The target is a DUF1659 domain-containing protein from Bacillaceae.

Target sequence: MNRESLINKNLIVAIEEGLDEKGKPIVKRYTYSNIKDDATPADLSLAANAIADLYNGLPYQFRTVNTNILV

Starting nanobody, numbered sequentially along the chain: EVQLVESGGGLVQTGGSLRLSCTASGSISGFNYMGWYRQVPGTQYELVAGIGGRGRLNYEDSVKGRFTISRDNAKNTLYLQMNSLKPEDTGMYYCAGFTIPSWSSSWGQGTQVTVSS

Modelled complex:
Amino acid sequence: MNRESLINKNLIVAIEEGLDEKGKPIVKRYTYSNIKDDATPADLSLAANAIADLYNGLPYQFRTVNTNILV
Amino acid sequence: EVQLVESGGGLVQTGGSLRLSCTASGSISGFNYMGWYRQVPGTQYELVAGIGGRGRLNYEDSVKGRFTISRDNAKNTLYLQMNSLKPEDTGMYYCAGFTIPSWSSSWGQGTQVTVSS
Repeated sequence: MNRESLINKNLIVAIEEGLDEKGKPIVKRYTYSNIKDDATPADLSLAANAIADLYNGLPYQFRTVNTNILV
Repeated sequence: EVQLVESGGGLVQTGGSLRLSCTASGSISGFNYMGWYRQVPGTQYELVAGIGGRGRLNYEDSVKGRFTISRDNAKNTLYLQMNSLKPEDTGMYYCAGFTIPSWSSSWGQGTQVTVSS
């Protein structure tokens, strides 16, 4: 069988929470693991922005990480 | 469930202005984040402008200085003022909101914006 079955989807919200002494961003990443498998990219963007608003830094990057089992 | 309905789209010439409205069936103060997304058919949705519950604003780089998002909690309405419109701004514009406690999104049906050259 050449099928994948999604077993986990994580949303990763990266927040710039300051600059180091050389002016480079200090980035912290927050992982949210209760992501519905049918969430669209637009739904994920909306969720990520809502989450980013909880933090005092600036949104740096949003990612999703999908883990599948081959069946 | 809060329903969102967009209005204010239309046909406008390059350099023109439009004001989009998104009226909610209930209180918008419950949304942790609201935003305007746009799509040209066959492409990905992109965030145009967003506003958080704490008042933080997000704008896509191509609209900064031209578009202004705002909300009126008393009228349960989200606005997008669109100035200096360009043909590249053409697309279907959707109002959306997200509620963190319920981990749920609400989306409108969209309003068409067409900018002629």

All structures here are predicted, and each verdict on binding is computed from them rather than measured.

Trial 1 is G52H+R54Y+F98V+I100Y. In the binder's CDR2, Gly52 grazes target Asp53, and Arg54 hydrogen-bonds to target Asp53, Leu54 and Asn56. In CDR3, Phe98 and Ile100 cover the target helix at Leu46, Ala47, Ala50 and Leu54. Predicted binding is sharply reduced. No reliable complex emerges, perhaps because both loops are disturbed together.

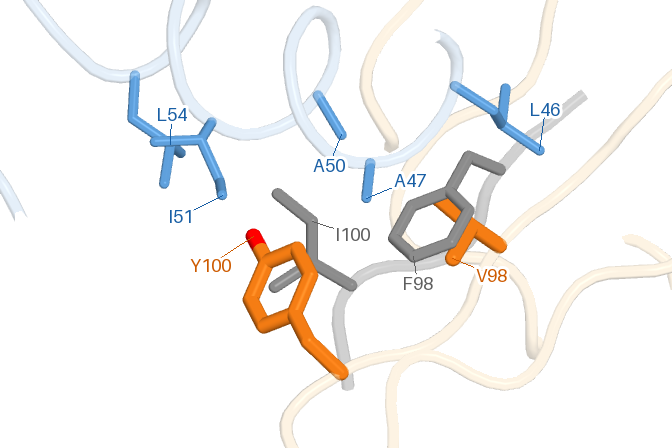
F98V+I100Y beside target Leu46, Ala50 and Leu54, with old side chains gray, new ones orange and target residues blue. Dashes in these pictures mark polar contacts in a single prediction; the text goes by what most predictions agree on, which may be fewer bonds.

Trial 2, G52R+F98L, changes the glycine beside target Asp53 and the ring over target Leu46, Ala47 and Ala50. The result is a large predicted loss, with no convincing placement. Arginine may crowd the helix, or leucine may cover it less well than a flat ring.

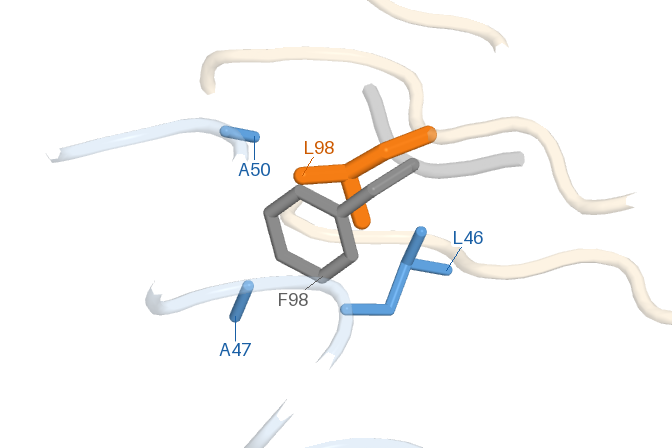
F98L with target Leu46, Ala47 and Ala50.

Trial 3 makes Y33R+R54H+A96G+I100Y. Binder Tyr33 rests on target Asn49 and Ala50, and Ala96 on target Leu46, while Arg54 and Ile100 hold the helix's end. The variant comes out far behind in the prediction. Its pose is too uncertain to single out a cause.

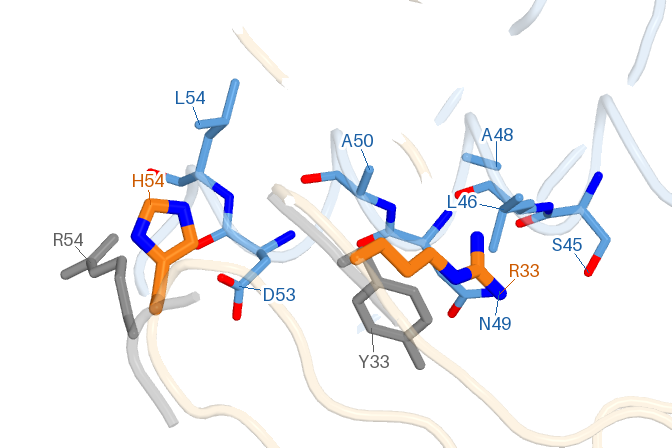
Y33R+R54H laid onto the earlier pose, near target Asn49, Ala50 and Asp53.

In trial 4, Y33R+R56L+N58H+A96W, the same Tyr33 and Ala96 contacts change along with Arg56, which bonds to the backbone of target Tyr55 and Gly57, and Asn58, which brushes target Asn49. By the model, this variant is much less likely to bind. It finds no dependable pose, and tryptophan may be too bulky for an alanine's space.

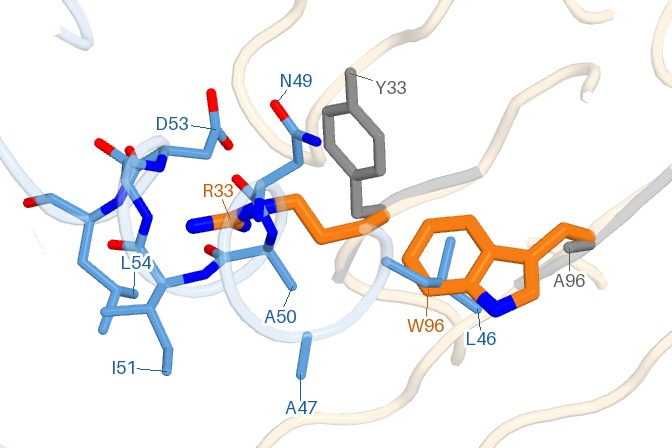
Y33R+A96W overlaid on the earlier pose, with target Leu46, Asn49 and Ala50.

Trial 5, G53K+A96Q, replaces a glycine whose backbone bonds to target Asp53 and the alanine against target Leu46. Predicted binding is greatly reduced, and the docking is uncertain. A longer, polar glutamine plausibly suits that leucine poorly, though the lysine could contribute.

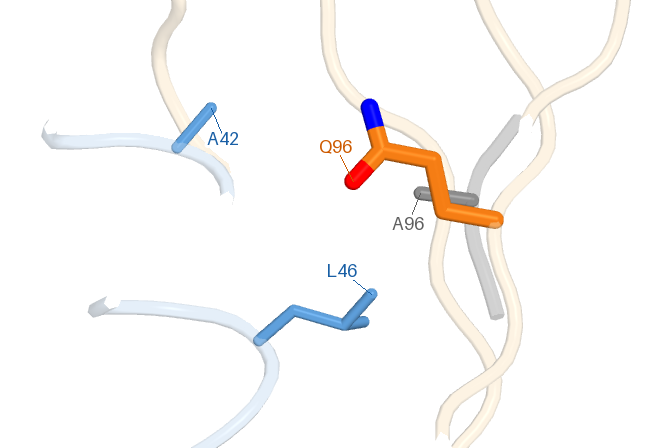
A96Q with target Ala42 and Leu46.

Trial 6 is G53A+N58D+I100L+S105P. Gly53 bonds to target Asp53, Asn58 skims target Asn49, Ile100 lies on target Ala50 and Leu54, and Ser105 hydrogen-bonds to target Asp43. This is a predicted gain, and it becomes the working design. Leu100 additionally reaches target Tyr32 and Ile51, Pro105 trades the hydrogen bond for packing, and positions 53 and 58 keep their contacts. Binder Arg56 shifts toward target Asn49, Ala52 and Asp53, while Trp103 leaves target Leu11. Broader nonpolar coverage by leucine may help, but no mutation is isolated.

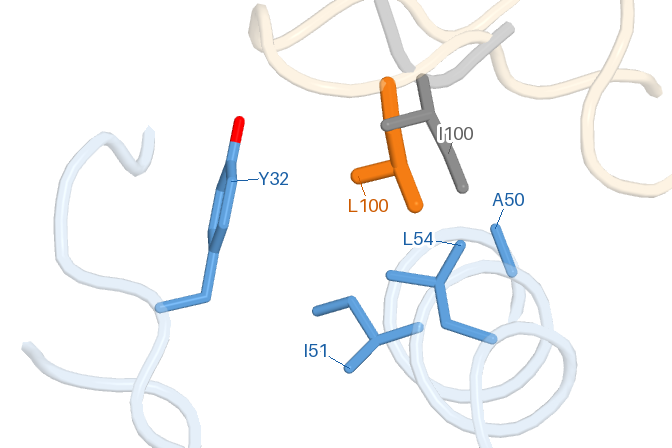
I100L among target Tyr32, Ala50, Ile51 and Leu54.

Trial 7 makes R56D+W103L. Arg56 now forms a salt bridge with target Asp53, and Trp103 lies against a broad target patch including Tyr32, Ile35 and Ala47. The pair falls far behind in the prediction, without a settled pose. Aspartate probably repels target Asp53, and leucine offers less surface than tryptophan.

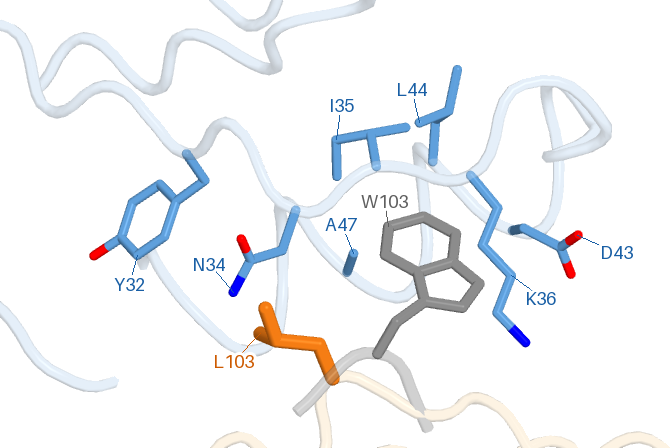
W103L with target Tyr32, Ile35 and Ala47.

Trial 8, Y33R+P105D, replaces the tyrosine on target Asn49 and Ala50 and the proline on target Asp43. A large predicted loss follows. The complex is unresolved, but losing aromatic packing and bringing two carboxylates together are both plausible costs.

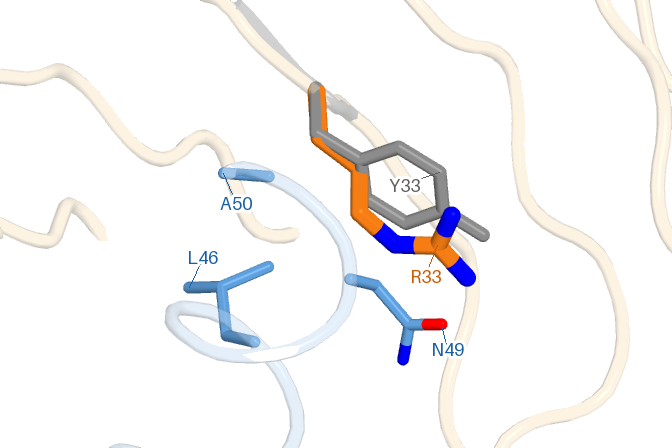
Y33R placed on the earlier pose, beside target Leu46, Asn49 and Ala50.

Trial 9 combines Y33S+R54K+R56I+G97M, changing that tyrosine, both arginines around target Asp53, and a glycine just touching target Leu46. Predicted binding is severely reduced. No trustworthy arrangement appears, possibly because ring packing and arginine hydrogen bonds go at once.

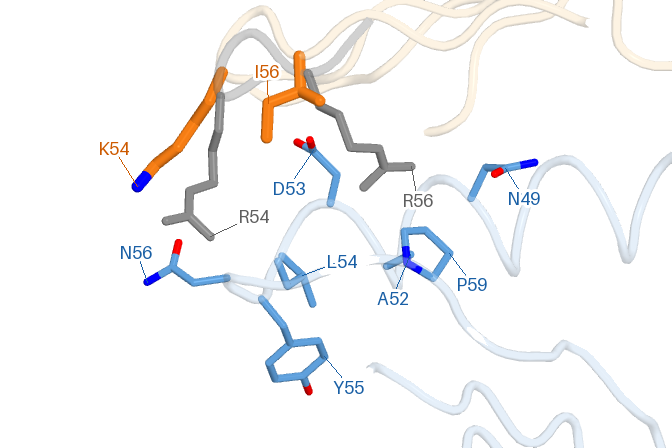
R54K+R56I overlaid on the earlier pose, with target Asn49, Asp53 and Asn56.

Trial 10, G52P+A96L, enlarges two small residues, next to target Asp53 and Leu46 respectively. The model makes it much less likely to bind and cannot place it reliably. Proline may distort CDR2, or leucine may overfill position 96.

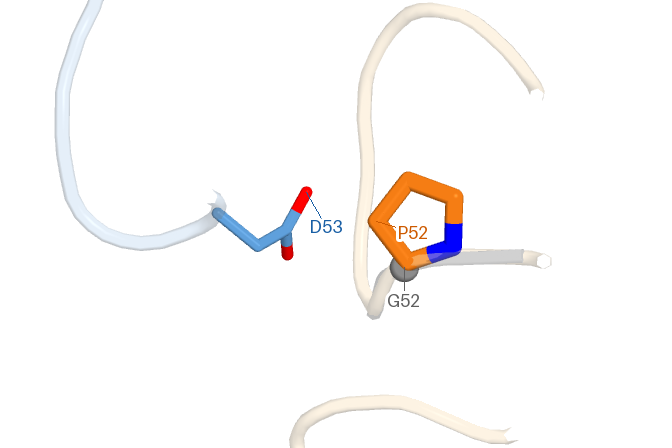
G52P laid onto the earlier pose, beside target Asp53.

Trial 11 is F98R+P101S. Phe98 covers target Leu46, Ala47 and Ala50, and the Pro101 backbone bonds to target Tyr32. The variant comes out far behind in the prediction. Its pose is doubtful, and a charge on that nonpolar patch is the likelier problem.

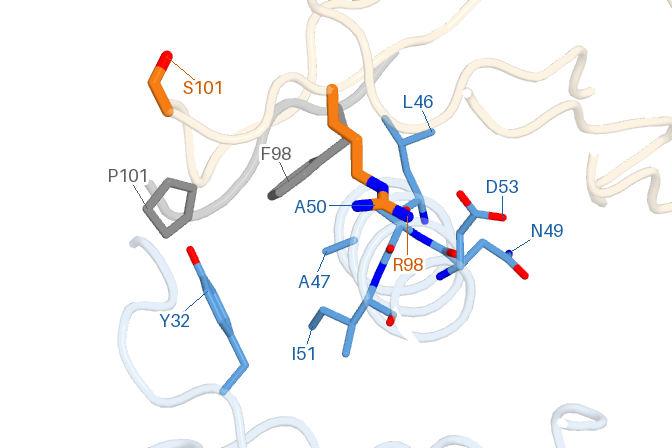
F98R+P101S on the earlier pose, with target Tyr32, Leu46 and Ala50.

Trial 12, G52A+P101A, changes the glycine grazing target Asp53 and the proline bonded to target Tyr32. Predicted binding is improved, and both mutations join the working design. Ala52 rests against target Asp53, whereas Ala101 has no lasting contact. Binder Arg56 sheds some packing but adds a hydrogen bond to target Asn49, and Trp103 gains target Ile51 while losing its bond to target Tyr32. The methyl at 52 may fill a small gap, although a freer CDR3 could also matter.

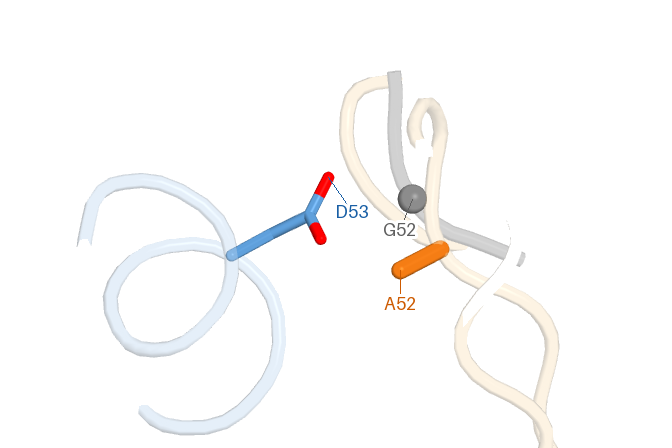
G52A next to target Asp53.

Trial 13 makes A53I+G97Y, where the Ala53 backbone bonds to target Asp53 and Gly97 skims target Leu46. Predicted binding is essentially unchanged, so the working design stays. Both new residues hardly meet the target, which may explain why their bulk is tolerated. Binder Trp103 picks up target Tyr32, while Leu100 loses target Ala50 and Ile51.

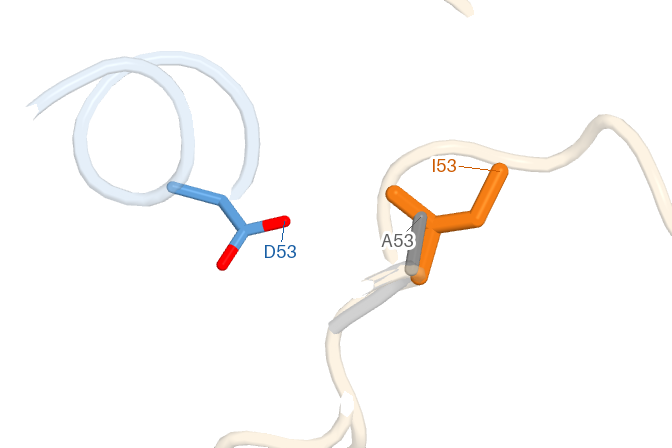
A53I next to target Asp53.

Trial 14, R54H+R56T, replaces both arginines, each now salt-bridged to target Asp53. The predicted loss is large, and no credible complex forms. The shorter, largely neutral replacements presumably cannot pair with that carboxylate in the same way.

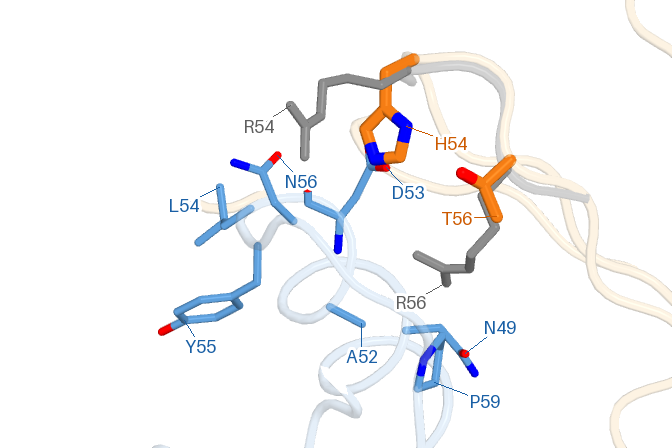
R54H+R56T overlaid on the earlier pose, around target Asn49, Asp53 and Tyr55.

Trial 15 is A52G+A53G+D58T+P105S. Both alanines meet target Asp53, Asp58 brushes target Asn49, and Pro105 leans on target Asp43. This variant comes out behind in the prediction. Ser105 recovers its hydrogen bond, but position 52 loses its packing, Arg56 swings from target Asn49 back to target Tyr55 and Gly57, and Leu100 leaves target Ile51. The three reversions seem to undo part of the improved fit.

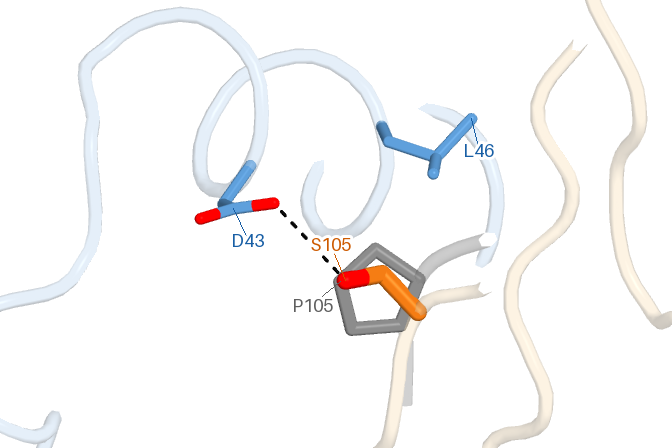
P105S with target Asp43 and Leu46.

Trial 16, G97T+F98Q, alters the glycine near target Leu46 and the ring on target Leu46, Ala47 and Ala50. By the model, it is much less likely to bind. Gln98 touches the same residues and Thr97 remains marginal, though Arg56 loses a bond to target Asn49. Contacts alone explain little here. Since position 97 has tolerated tyrosine, I suspect the polar amide on a nonpolar surface.

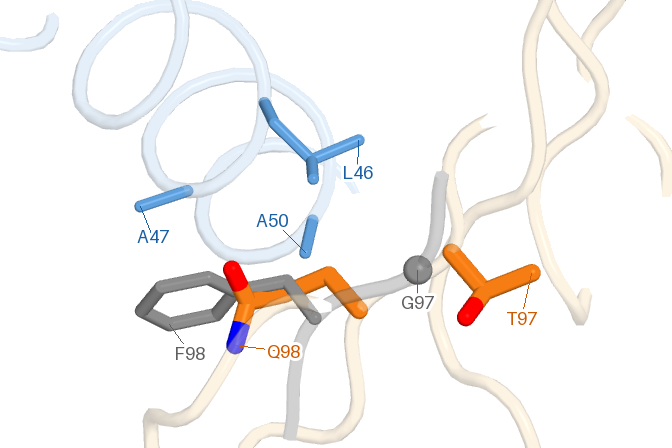
G97T+F98Q against target Leu46, Ala47 and Ala50.

Trial 17 makes S29T+G30I+T99S+W103F. Of these residues, only Trp103 consistently touches the target, at Ile35 and Ile51. The prediction comes out about level, and the mutations are not carried forward. Phe103 keeps both contacts and the others remain uninvolved, suggesting that a smaller aromatic ring suffices.

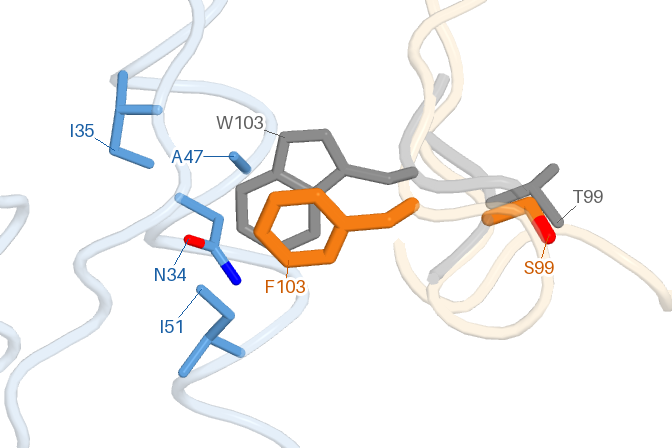
T99S+W103F near target Ile35, Ala47 and Ile51.

Trial 18 is A53V+R54E+P105S+S106T. Ala53 and Arg54 engage target Asp53, Pro105 sits on target Asp43, and Ser106 grazes target Leu46. Predicted binding is reduced. Glu54 retains a backbone bond and packing but no salt bridge, Val53 loses its bond, and Arg56 drops one to target Asn49. Ser105 bonds to target Asp43, while Thr106 disengages. Charge reversal beside target Asp53 is a likely contributor.

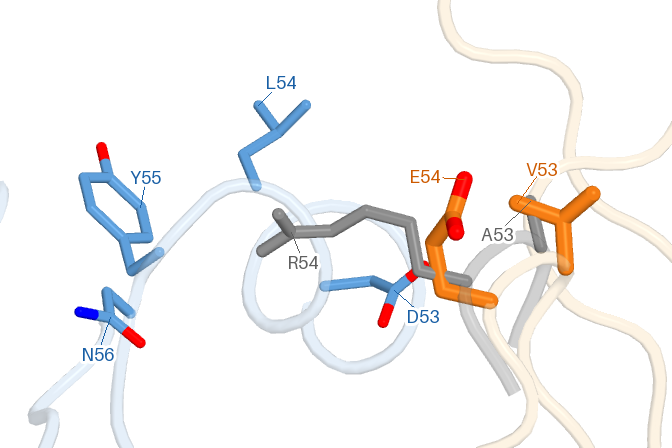
A53V+R54E with target Asp53, Leu54, Tyr55 and Asn56.

Trial 19 combines N32S+R54K+D58S+F98P. Asn32 lightly touches target Ala50 and Asp53, Arg54 pairs with that aspartate, Asp58 skims target Asn49, and Phe98 covers the helix. The outcome is a large predicted loss, with no reliable docking. Proline removes the ring and may bend CDR3, though the other mutations could share the blame.

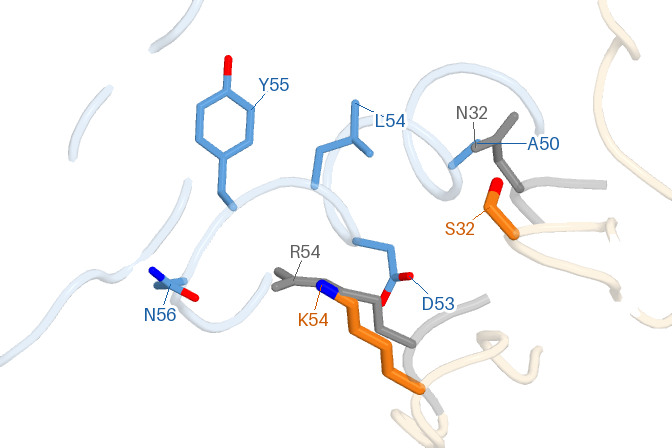
N32S+R54K near target Ala50, Asp53 and Asn56.

The best design overall comes from trial 12 and carries G52A+G53A+N58D+I100L+P101A+S105P. By the model it is more likely to bind than the start, and its interface is predicted with confidence.

Final sequence: EVQLVESGGGLVQTGGSLRLSCTASGSISGFNYMGWYRQVPGTQYELVAGIAARGRLDYEDSVKGRFTISRDNAKNTLYLQMNSLKPEDTGMYYCAGFTLASWSPSWGQGTQVTVSS

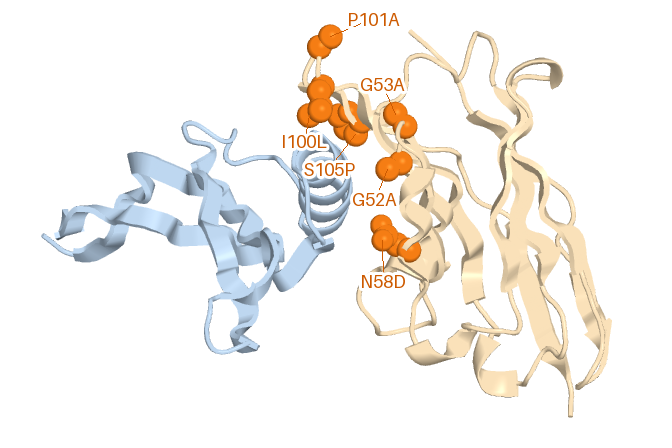
The final complex, target pale blue and binder pale orange, with side chains that differ from the start as orange spheres.

The predictions favor a binder that covers the nonpolar face of the target helix, from Leu46 to Leu54. On the binder, that means aromatic Tyr33 and Phe98, a small Ala96 and an aliphatic Leu100, with tryptophan or phenylalanine at 103 reaching target Ile35 and Ile51. Pro105 and the framework residues Tyr37, Tyr45 and Trp107 hold the target stretch from Ala42 to Leu46, although those framework positions are untested.

Around target Asp53, the predictions favor positive charge from binder Arg54 and Arg56, with a compact Ala52 alongside. They disfavor combinations that put acids at 54 or 56, polar residues at 98 or bulk at 52 or 96, or that remove the ring at 33. Every trial changes several residues, so each of these positional preferences remains an inference.